The binder covers a helical stretch of a bacterial ABM domain-containing protein, along with the adjoining loop and part of a strand. This surface mixes aromatic side chains with charged and polar ones.

Target sequence: MAVYVIIKRKLTINAPEKLMPLMEELSRRAREQPGYLATEILQSTENQENYMVISKWETAGDWEKWFQSKERRTIQGNVDSLIGERTFYEIFQPVG

Starting sequence of the 94-residue minibinder: NPLDWSAFFAGVSRETLERNLAIADEAEDPETVLDEMMDALVESGEATFESFAVLDEYLARAMVIERERGPEAARAYREEQIRAARAELERLLQ

Backbone model:
């Protein structure tokens, strides 16, 4: 069953130009993984400090393999360092 | 807030705890030690969201320290956290 992996962040740093290339690199590398379906990076129109990343995967197991990989951990570490906090993930499945 | 190394090792088999203790004891470069411990958890199928959360926080803090206070401060922080992780491993293996 397909899963959706959600990240919601409030970014108070004054450097979206440094963050976006890292997020694009994560998306690019994820795109090469078995079971990858899609990624979308969103910014709130009402509060431009609020961002959401949604990725879709064929199975939870496919995402878990990517999540645990050294490749993802390295790039994500650079993101977390830039922001100064770790990334929080929530995994959803379709209802009905 | 202190890193929660007990959460990092929660539910981990004795075999993998012993392997991680060896990684801590044989380490020559503190920069890679905790990532090597995570590799062992992944290889054994015992990594969890909680163990990744602890590792990710450790890595983020170490990188911030390096950027703000330099490589020697970051090395000291890594060594401190390795000692804390090792202390938890010893407690669990008793």
């Amino acid at each position: 069953m397909a899963v959706y992996v959600i990240i919601k962040r409030k970014l108070t740093i004054n450097a979206p130009e440094k963050l976006m290339p890292l997020m694009e690199e994560l998306s690019r590398r994820a795109r090469e993984q078995p079971g990858y379906l899609a990624t979308e990076i969103l910014q709130s129109t009402e509060n431009q400090e609020n961002y959401m990343v949604i990725s879709k995967w064929e199975t939870a197991g496919d995402w878990e393999k990517w999540f645990q990989s050294k490749e993802r951990r390295t790039i994500q570490g650079n993101v977390d360092s830039l922001i100064g906090e770790r990334t929080f993930y929530e995994i959803f499945q379709p209802v009905g | 807030n202190p890193l929660d190394w007990s959460a990092f090792f929660a539910g981990v088999s004795r075999e993998t705890l012993e392997r991680n203790l060896a990684i801590a004891d044989e380490a020559e470069d503190p920069e890679t030690v905790l990532d090597e411990m995570m590799d062992a958890l992944v290889e054994s199928g015992e990594a969890t969201f909680e163990s990744f959360a602890v590792l990710d926080e450790y890595l983020a803090r170490a990188m911030v320290i390096e950027r703000e206070r330099g490589p020697e401060a970051a090395r000291a922080y890594r060594e401190e956290q390795i000692r804390a992780a090792r202390a938890e491993l010893e407690r669990l293996l008793q």

All structures and binding effects here come from computation, not measurement. Each round makes one replacement in the current lead, the best binder so far.

At the start, binder helix 3 sets Asp35, Met38 and Asp39 against target Arg73, with Asp39 also reaching target Lys70. On binder helix 4, Phe49 and Phe52 meet the patch around target Phe67, while Asp56 and Met63 lie near target Asp80 and Ser81.

Round 1. Is p.Ala47Tyr likely to harm binding?

Prediction: Yes, it is likely harmful. Ala47, in a binder loop, only grazes target Gln68. The tyrosine cannot be placed reliably, so poor accommodation of its ring is a tentative explanation. The starting design remains the current lead.

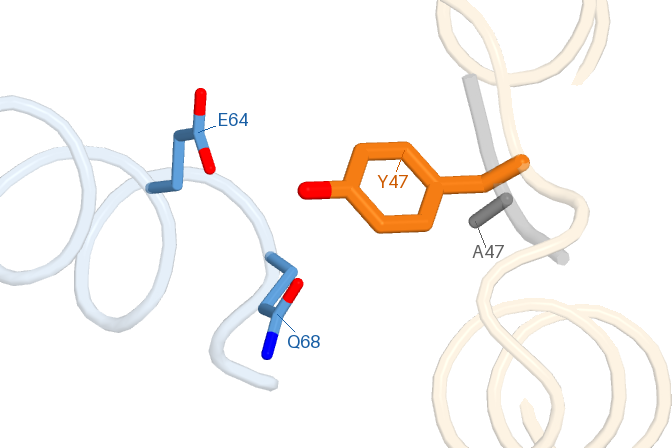
The p.Ala47Tyr site, with the old side chain gray, the new one orange, and target Glu64 and Gln68 blue. Throughout, dashed lines are the polar contacts of just the one model drawn; some don't hold up in repeat predictions, and the text doesn't count them.

Round 2. How, does p.Met63Gly change binding?

Prediction: It boosts binding greatly. Met63 on binder helix 4 rests against target Ser81, which glycine scarcely reaches. Less contact does not itself explain a gain, but the methionine may have crowded this polar spot. This variant becomes the current lead.

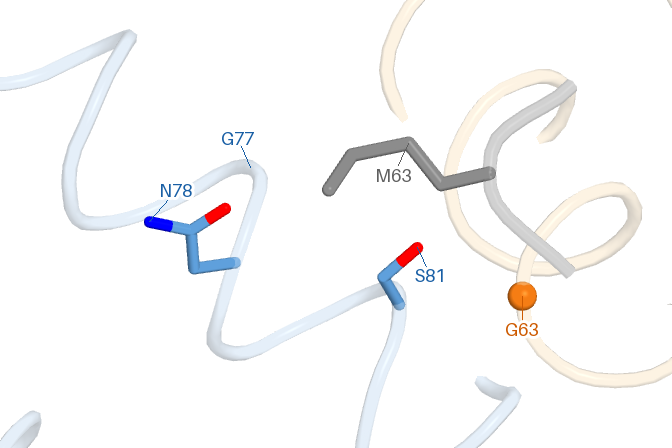
Replacement p.Met63Gly beside target Gly77, Asn78 and Ser81.

Round 3. Is binding impaired by p.Val64Leu?

Prediction: No, it is roughly preserved. Val64 on binder helix 4 sits against target Gly84, whereas leucine brushes target Ser81 and Gly84. The longer hydrophobic side chain seems to find nothing more to grip, and valine stays.

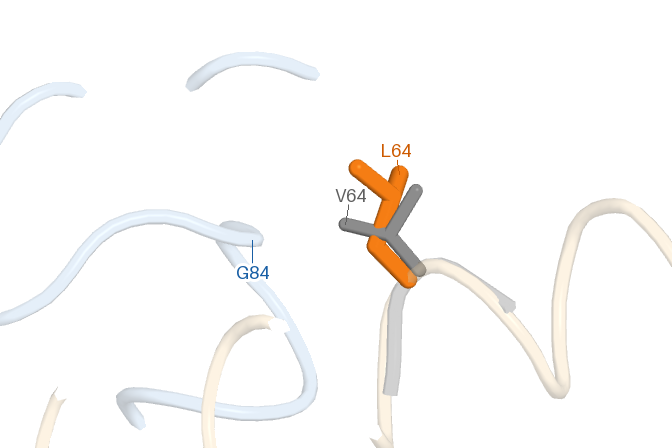
Replacement p.Val64Leu near target Gly84.

Round 4. For binding, is p.Asp39Glu one to keep or toss?

Prediction: Toss; binding worsens. Asp39 on binder helix 3 lies against target Lys70 and forms salt bridges with both it and target Arg73. Glutamate retains only the Arg73 bridge. The charge is unchanged, so the extra methylene probably positions it less well.

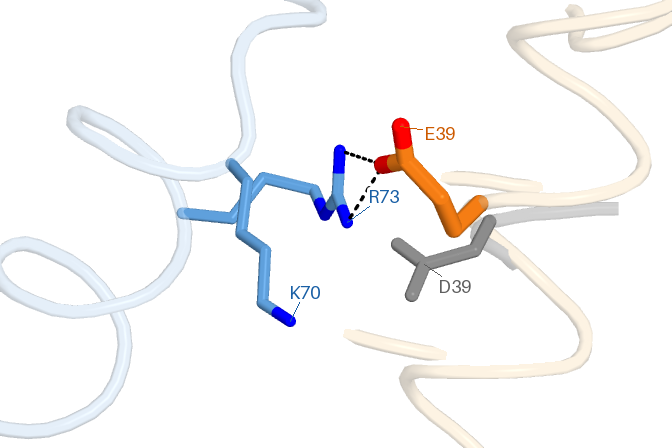
Replacement p.Asp39Glu with target Lys70 and Arg73.

Round 5. Could you say whether p.Phe52Tyr is likely to hurt the interaction?

Prediction: Yes, it likely hurts a great deal. Either ring on binder helix 4 contacts target Phe67, Gln68 and Arg73, and tyrosine adds a hydrogen bond to the Gln68 backbone. Binder Leu55 gains contact with target Arg73, but binder Val42 and Asp56 lose their contacts with target Gln68 and Arg86, respectively. Fitting the hydroxyl may shift the interface at a cost that outweighs the new bond. Phenylalanine stays.

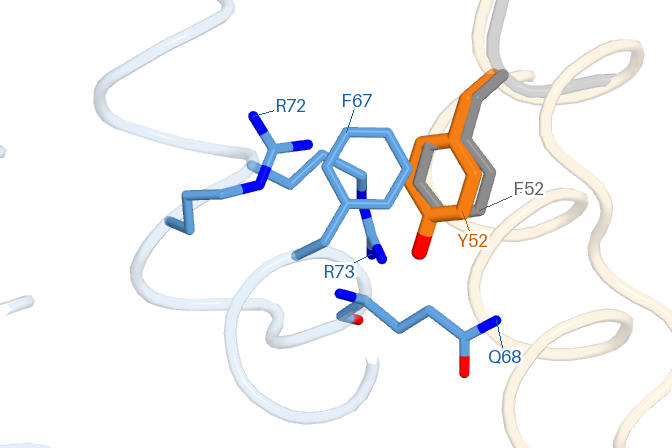
Replacement p.Phe52Tyr among target Phe67, Gln68, Arg72 and Arg73.

Round 6. Can p.Ala60Met be regarded as beneficial for engaging the target?

Prediction: Yes, it is beneficial. Ala60 on binder helix 4 touches target Asp80 and Glu85. Methionine also covers target Gly84, and a backbone hydrogen bond forms with target Ser81. Binder Asp56 exchanges an unfavorable approach to target Asp80 for a salt bridge with target Arg72. Binder Glu57 meets target Arg86, binder Val64 shifts from target Gly84 to Ser81, and binder Val42 leaves target Gln68. A flexible, nonpolar side chain plausibly seats the helix better against the target loop. The current lead now carries Met60 and Gly63.

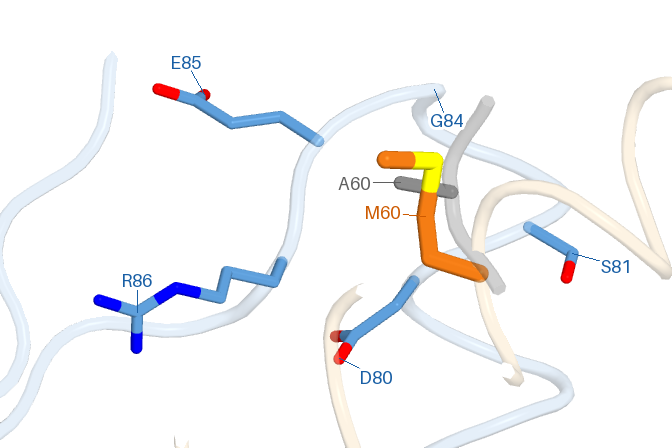
Replacement p.Ala60Met with target Asp80, Ser81, Gly84 and Glu85.

Round 7. Is p.Asp56His likely to be harmful to binding?

Prediction: Yes, likely very harmful. Asp56 on binder helix 4 pairs with target Arg72 and leans on target Arg86. Removing a negative charge near these arginines may be costly, though the histidine's placement is too uncertain to tell. Aspartate stays.

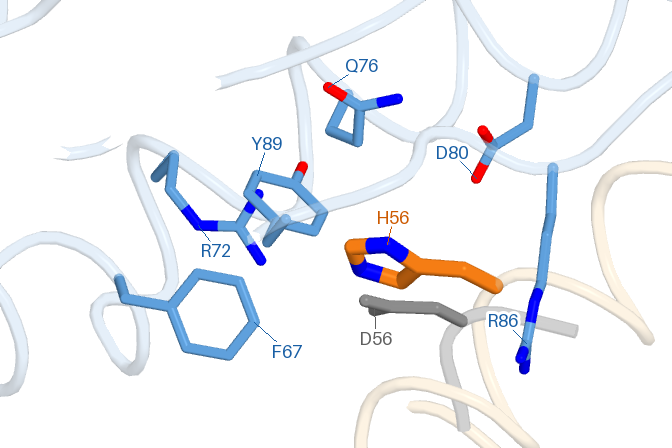
Replacement p.Asp56His near target Arg72, Asp80 and Arg86.

Round 8. Briefly, what does p.Glu57Gln do to binding?

Prediction: It leaves binding about as is. On binder helix 4, glutamine still lies against target Arg86 but gives up glutamate's salt bridge to it. The bridge from binder Asp56 to target Arg72 also goes, while binder Val42 regains target Gln68. Neither bridge appears indispensable, and the current lead is unchanged.

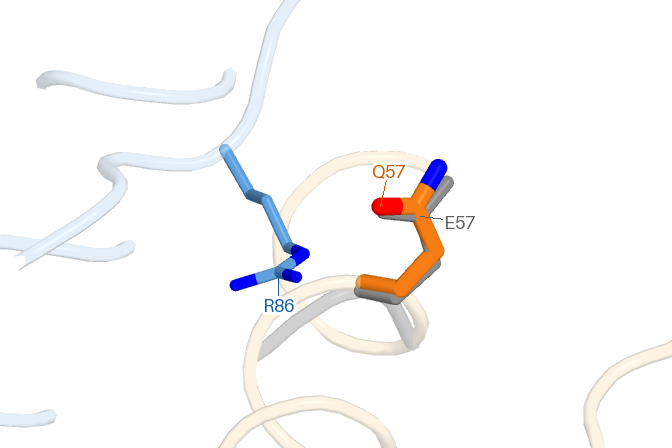
Replacement p.Glu57Gln beside target Arg86.

Round 9. Does p.Ala53Glu impair binding?

Prediction: No, binding is essentially preserved. Ala53 on binder helix 4 hardly reaches target Arg86, whereas glutamate settles against it and forms a salt bridge. The cost of desolvating and ordering the side chains may cancel the attraction. Alanine stays.

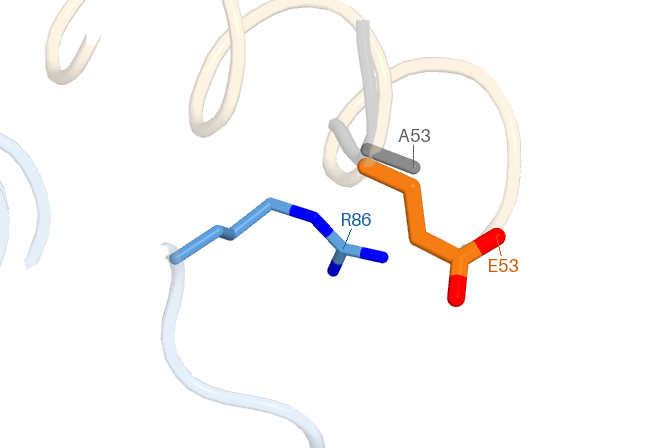
Replacement p.Ala53Glu beside target Arg86.

Round 10. Should p.Phe52Arg be kept or tossed?

Prediction: Toss; binding worsens sharply. Arginine on binder helix 4 keeps the ring's contacts with target Phe67 and Gln68 but loses target Arg73. A positive charge probably suits neither the aromatic patch nor the target's nearby arginines.

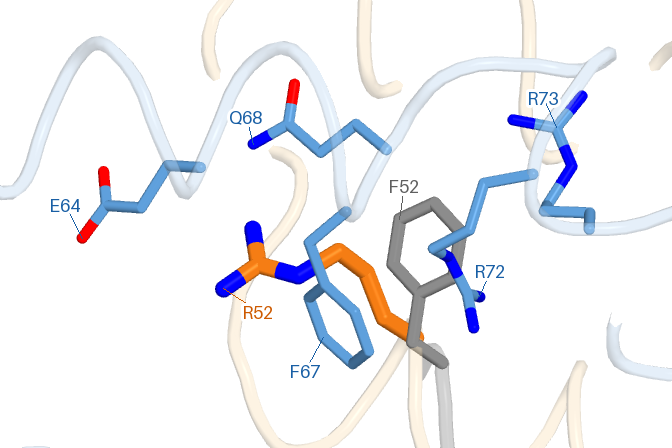
Replacement p.Phe52Arg among target Phe67, Gln68, Arg72 and Arg73.

Round 11. Would you expect p.Met60Gln to hurt the interaction?

Prediction: Yes, it likely hurts badly. Glutamine still touches target Asp80 and Glu85, but the Gly84 contact and Ser81 hydrogen bond disappear. Binder Asp56 leaves target Arg72 and Arg86 and nears the like-charged Asp80. Binder Glu57 loses its salt bridge, although binder Leu59 gains contact with target Asp80. A polar amide seems a poor substitute for the thioether, so methionine stays.

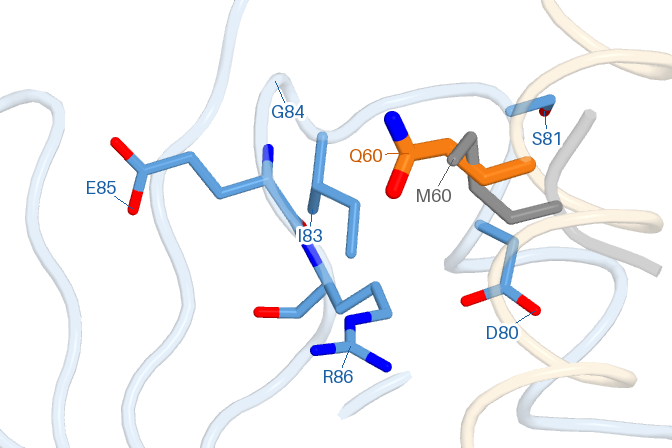
Replacement p.Met60Gln with target Asp80, Ser81, Gly84 and Glu85.

Round 12. Does p.Asp39Trp count as beneficial for engaging the target?

Prediction: No, it is highly detrimental. The salt bridges from binder Asp39 to target Lys70 and Arg73 give way to glancing contact with target Gln68 and Arg73. Binder Met60 also loses its backbone hydrogen bond. Together with round 4, this suggests that both charge and short reach matter here. Aspartate stays.

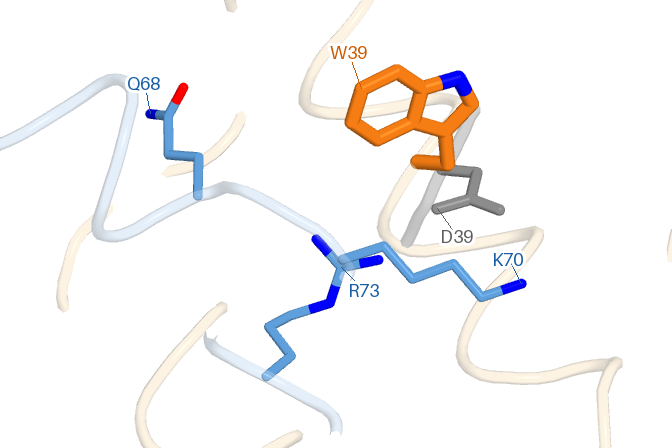
Replacement p.Asp39Trp near target Gln68, Lys70 and Arg73.

Round 13. Is p.Ala47Leu likely to harm binding?

Prediction: Yes, likely severely. Leucine in the binder loop presses against target Gln68, which alanine only skims. The added contact does not explain the loss, but since tyrosine also fares worse, this position may have little room for bulk. Alanine stays.

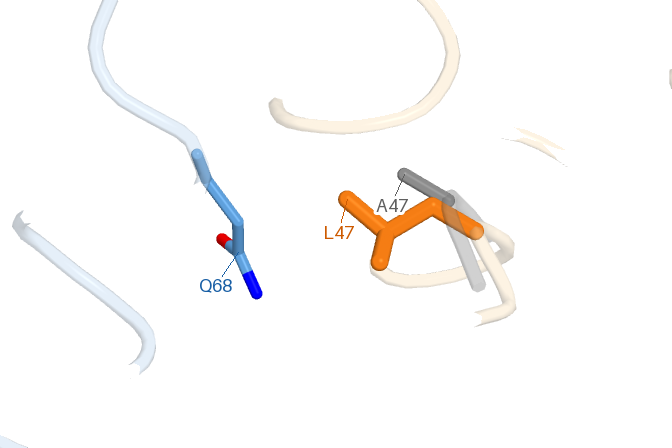
Replacement p.Ala47Leu beside target Gln68.

Round 14. In short, how does p.Asp56Asn change binding?

Prediction: It erodes binding greatly. Binder Asp56 bridges to target Arg72 and rests on target Arg86, whereas asparagine only brushes these and target Asp80. The side chains are similar in size, which points to charge, as histidine does. Since round 8 loses the Arg72 bridge harmlessly, broader attraction to the arginines may be what counts. Aspartate stays.

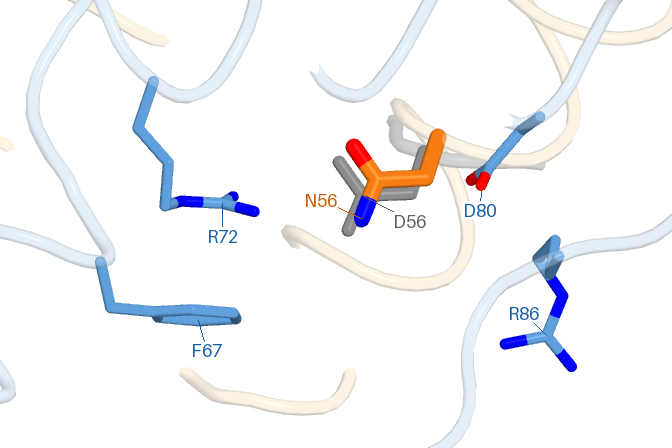
Replacement p.Asp56Asn near target Arg72, Asp80 and Arg86.

Round 15. Is binding impaired by p.Met60His?

Prediction: Yes, heavily impaired. Histidine trades methionine's arrangement for hydrogen bonds to the backbone of target Asp80 and Ile83, and contact with target Ile83 and Gly84. Binder Phe49, Asp56 and Val64 lose their links to target Tyr89, Arg72 and Ser81, respectively. The rigid, polar ring may satisfy itself at the expense of the wider interface. Methionine stays.

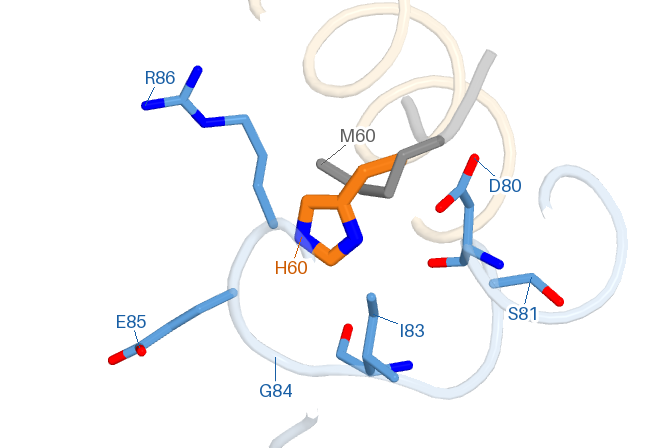
Replacement p.Met60His with target Asp80, Ile83 and Gly84.

Round 16. Keep or toss p.Met38Tyr, as far as binding goes?

Prediction: Toss; binding becomes much worse. Both side chains lie against target Arg73 from binder helix 3. Binder Val42 and Leu55 pick up target Gln68 and Arg73, respectively, but binder Asp35 loses a salt bridge with target Lys70, and binder Phe49 leaves target Tyr89. The stiff ring may displace more valuable contacts than it creates.

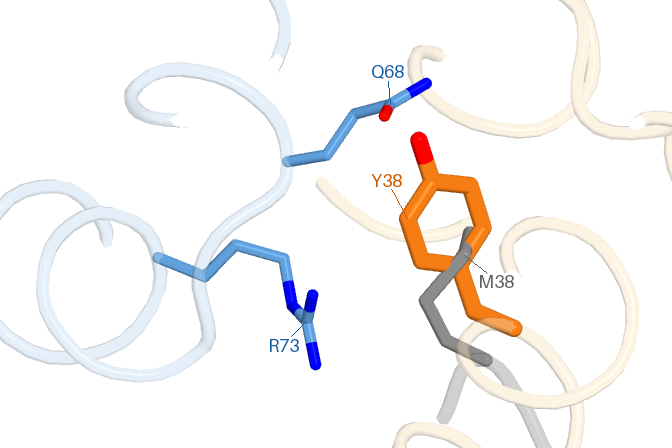
Replacement p.Met38Tyr near target Gln68 and Arg73.

Round 17. Could you tell whether p.Met60Lys is likely to hurt the interaction?

Prediction: Yes, it likely hurts greatly. Lysine reproduces methionine's contacts with target Asp80, Ser81, Gly84 and Glu85. Binder Asp56 loses target Arg72 and binder Val42 gains target Gln68, but both also happen in round 8, so the contacts do not explain the result. Partly burying a charge may be the cost. Methionine stays.

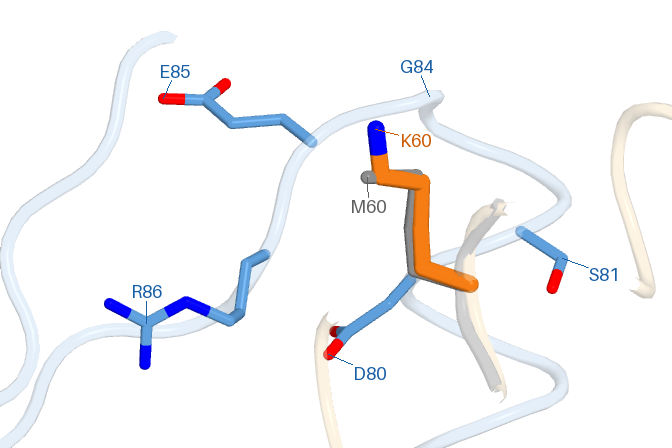
Replacement p.Met60Lys with target Asp80, Ser81, Gly84 and Glu85.

Round 18. Can p.Phe52Pro be regarded as beneficial for engaging the target?

Prediction: Yes, it is beneficial. Proline keeps the contact with target Phe67 and releases target Gln68 and Arg73, which binder Ala47 and Leu55 respectively take up. Binder Asp56 also nears the like-charged target Asp80. Proline often disrupts helices but may be tolerated this early in helix 4, where its compact ring could let neighbors approach the target. This variant becomes the current lead.

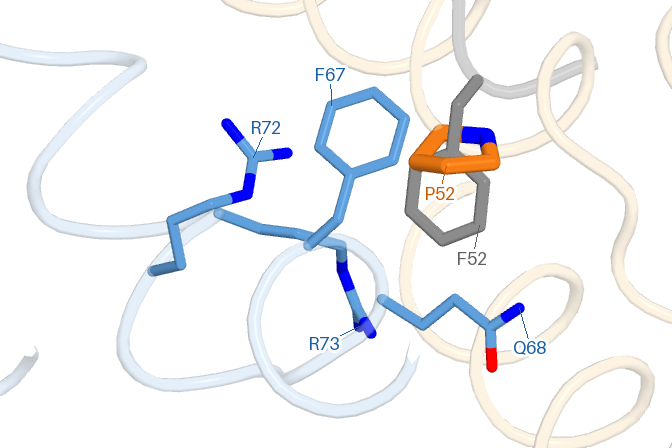
Replacement p.Phe52Pro among target Phe67, Gln68, Arg72 and Arg73.

The best design overall combines p.Phe52Pro, p.Ala60Met and p.Met63Gly. It is predicted to bind far better than the start, with a confidently modelled interface.

Final sequence: NPLDWSAFFAGVSRETLERNLAIADEAEDPETVLDEMMDALVESGEATFESPAVLDEYLMRAGVIERERGPEAARAYREEQIRAARAELERLLQ

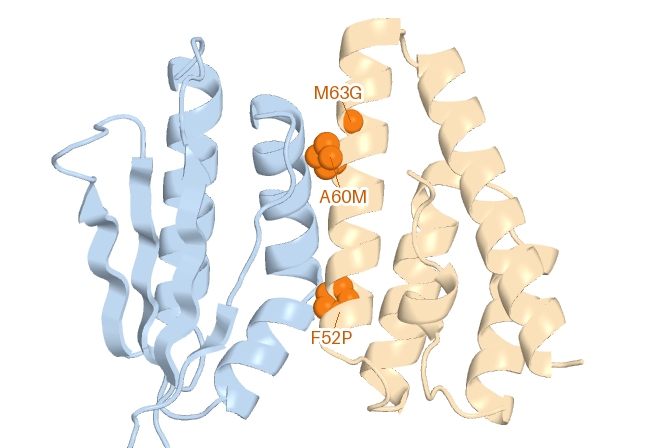
The final complex, with the target pale blue, the binder pale orange, and side chains that differ from the start as orange spheres.

The predictions favor acidic binder residues facing the target's basic ones: Asp35 and Asp39 at target Lys70 and Arg73, and Asp56 at target Arg72 and Arg86. Aspartate is preferred over every alternative tried at 39 and 56, while an acid at binder position 53 or 57 makes little difference.

They also favor flexible, nonpolar methionine at binder position 38, against target Arg73, and at 60, against the target loop. Compact residues do best at binder positions 47 (alanine), 52 (proline) and 63 (glycine). Binder Phe49 covers target Trp63, Phe67, Tyr89 and Ile91, although it, like Asp35, is never varied.

The changes to avoid in the binder are extra bulk at 47 or 63, an aromatic ring at 38 or 39, and polar or charged side chains at 52 or 60, even when they add a hydrogen bond.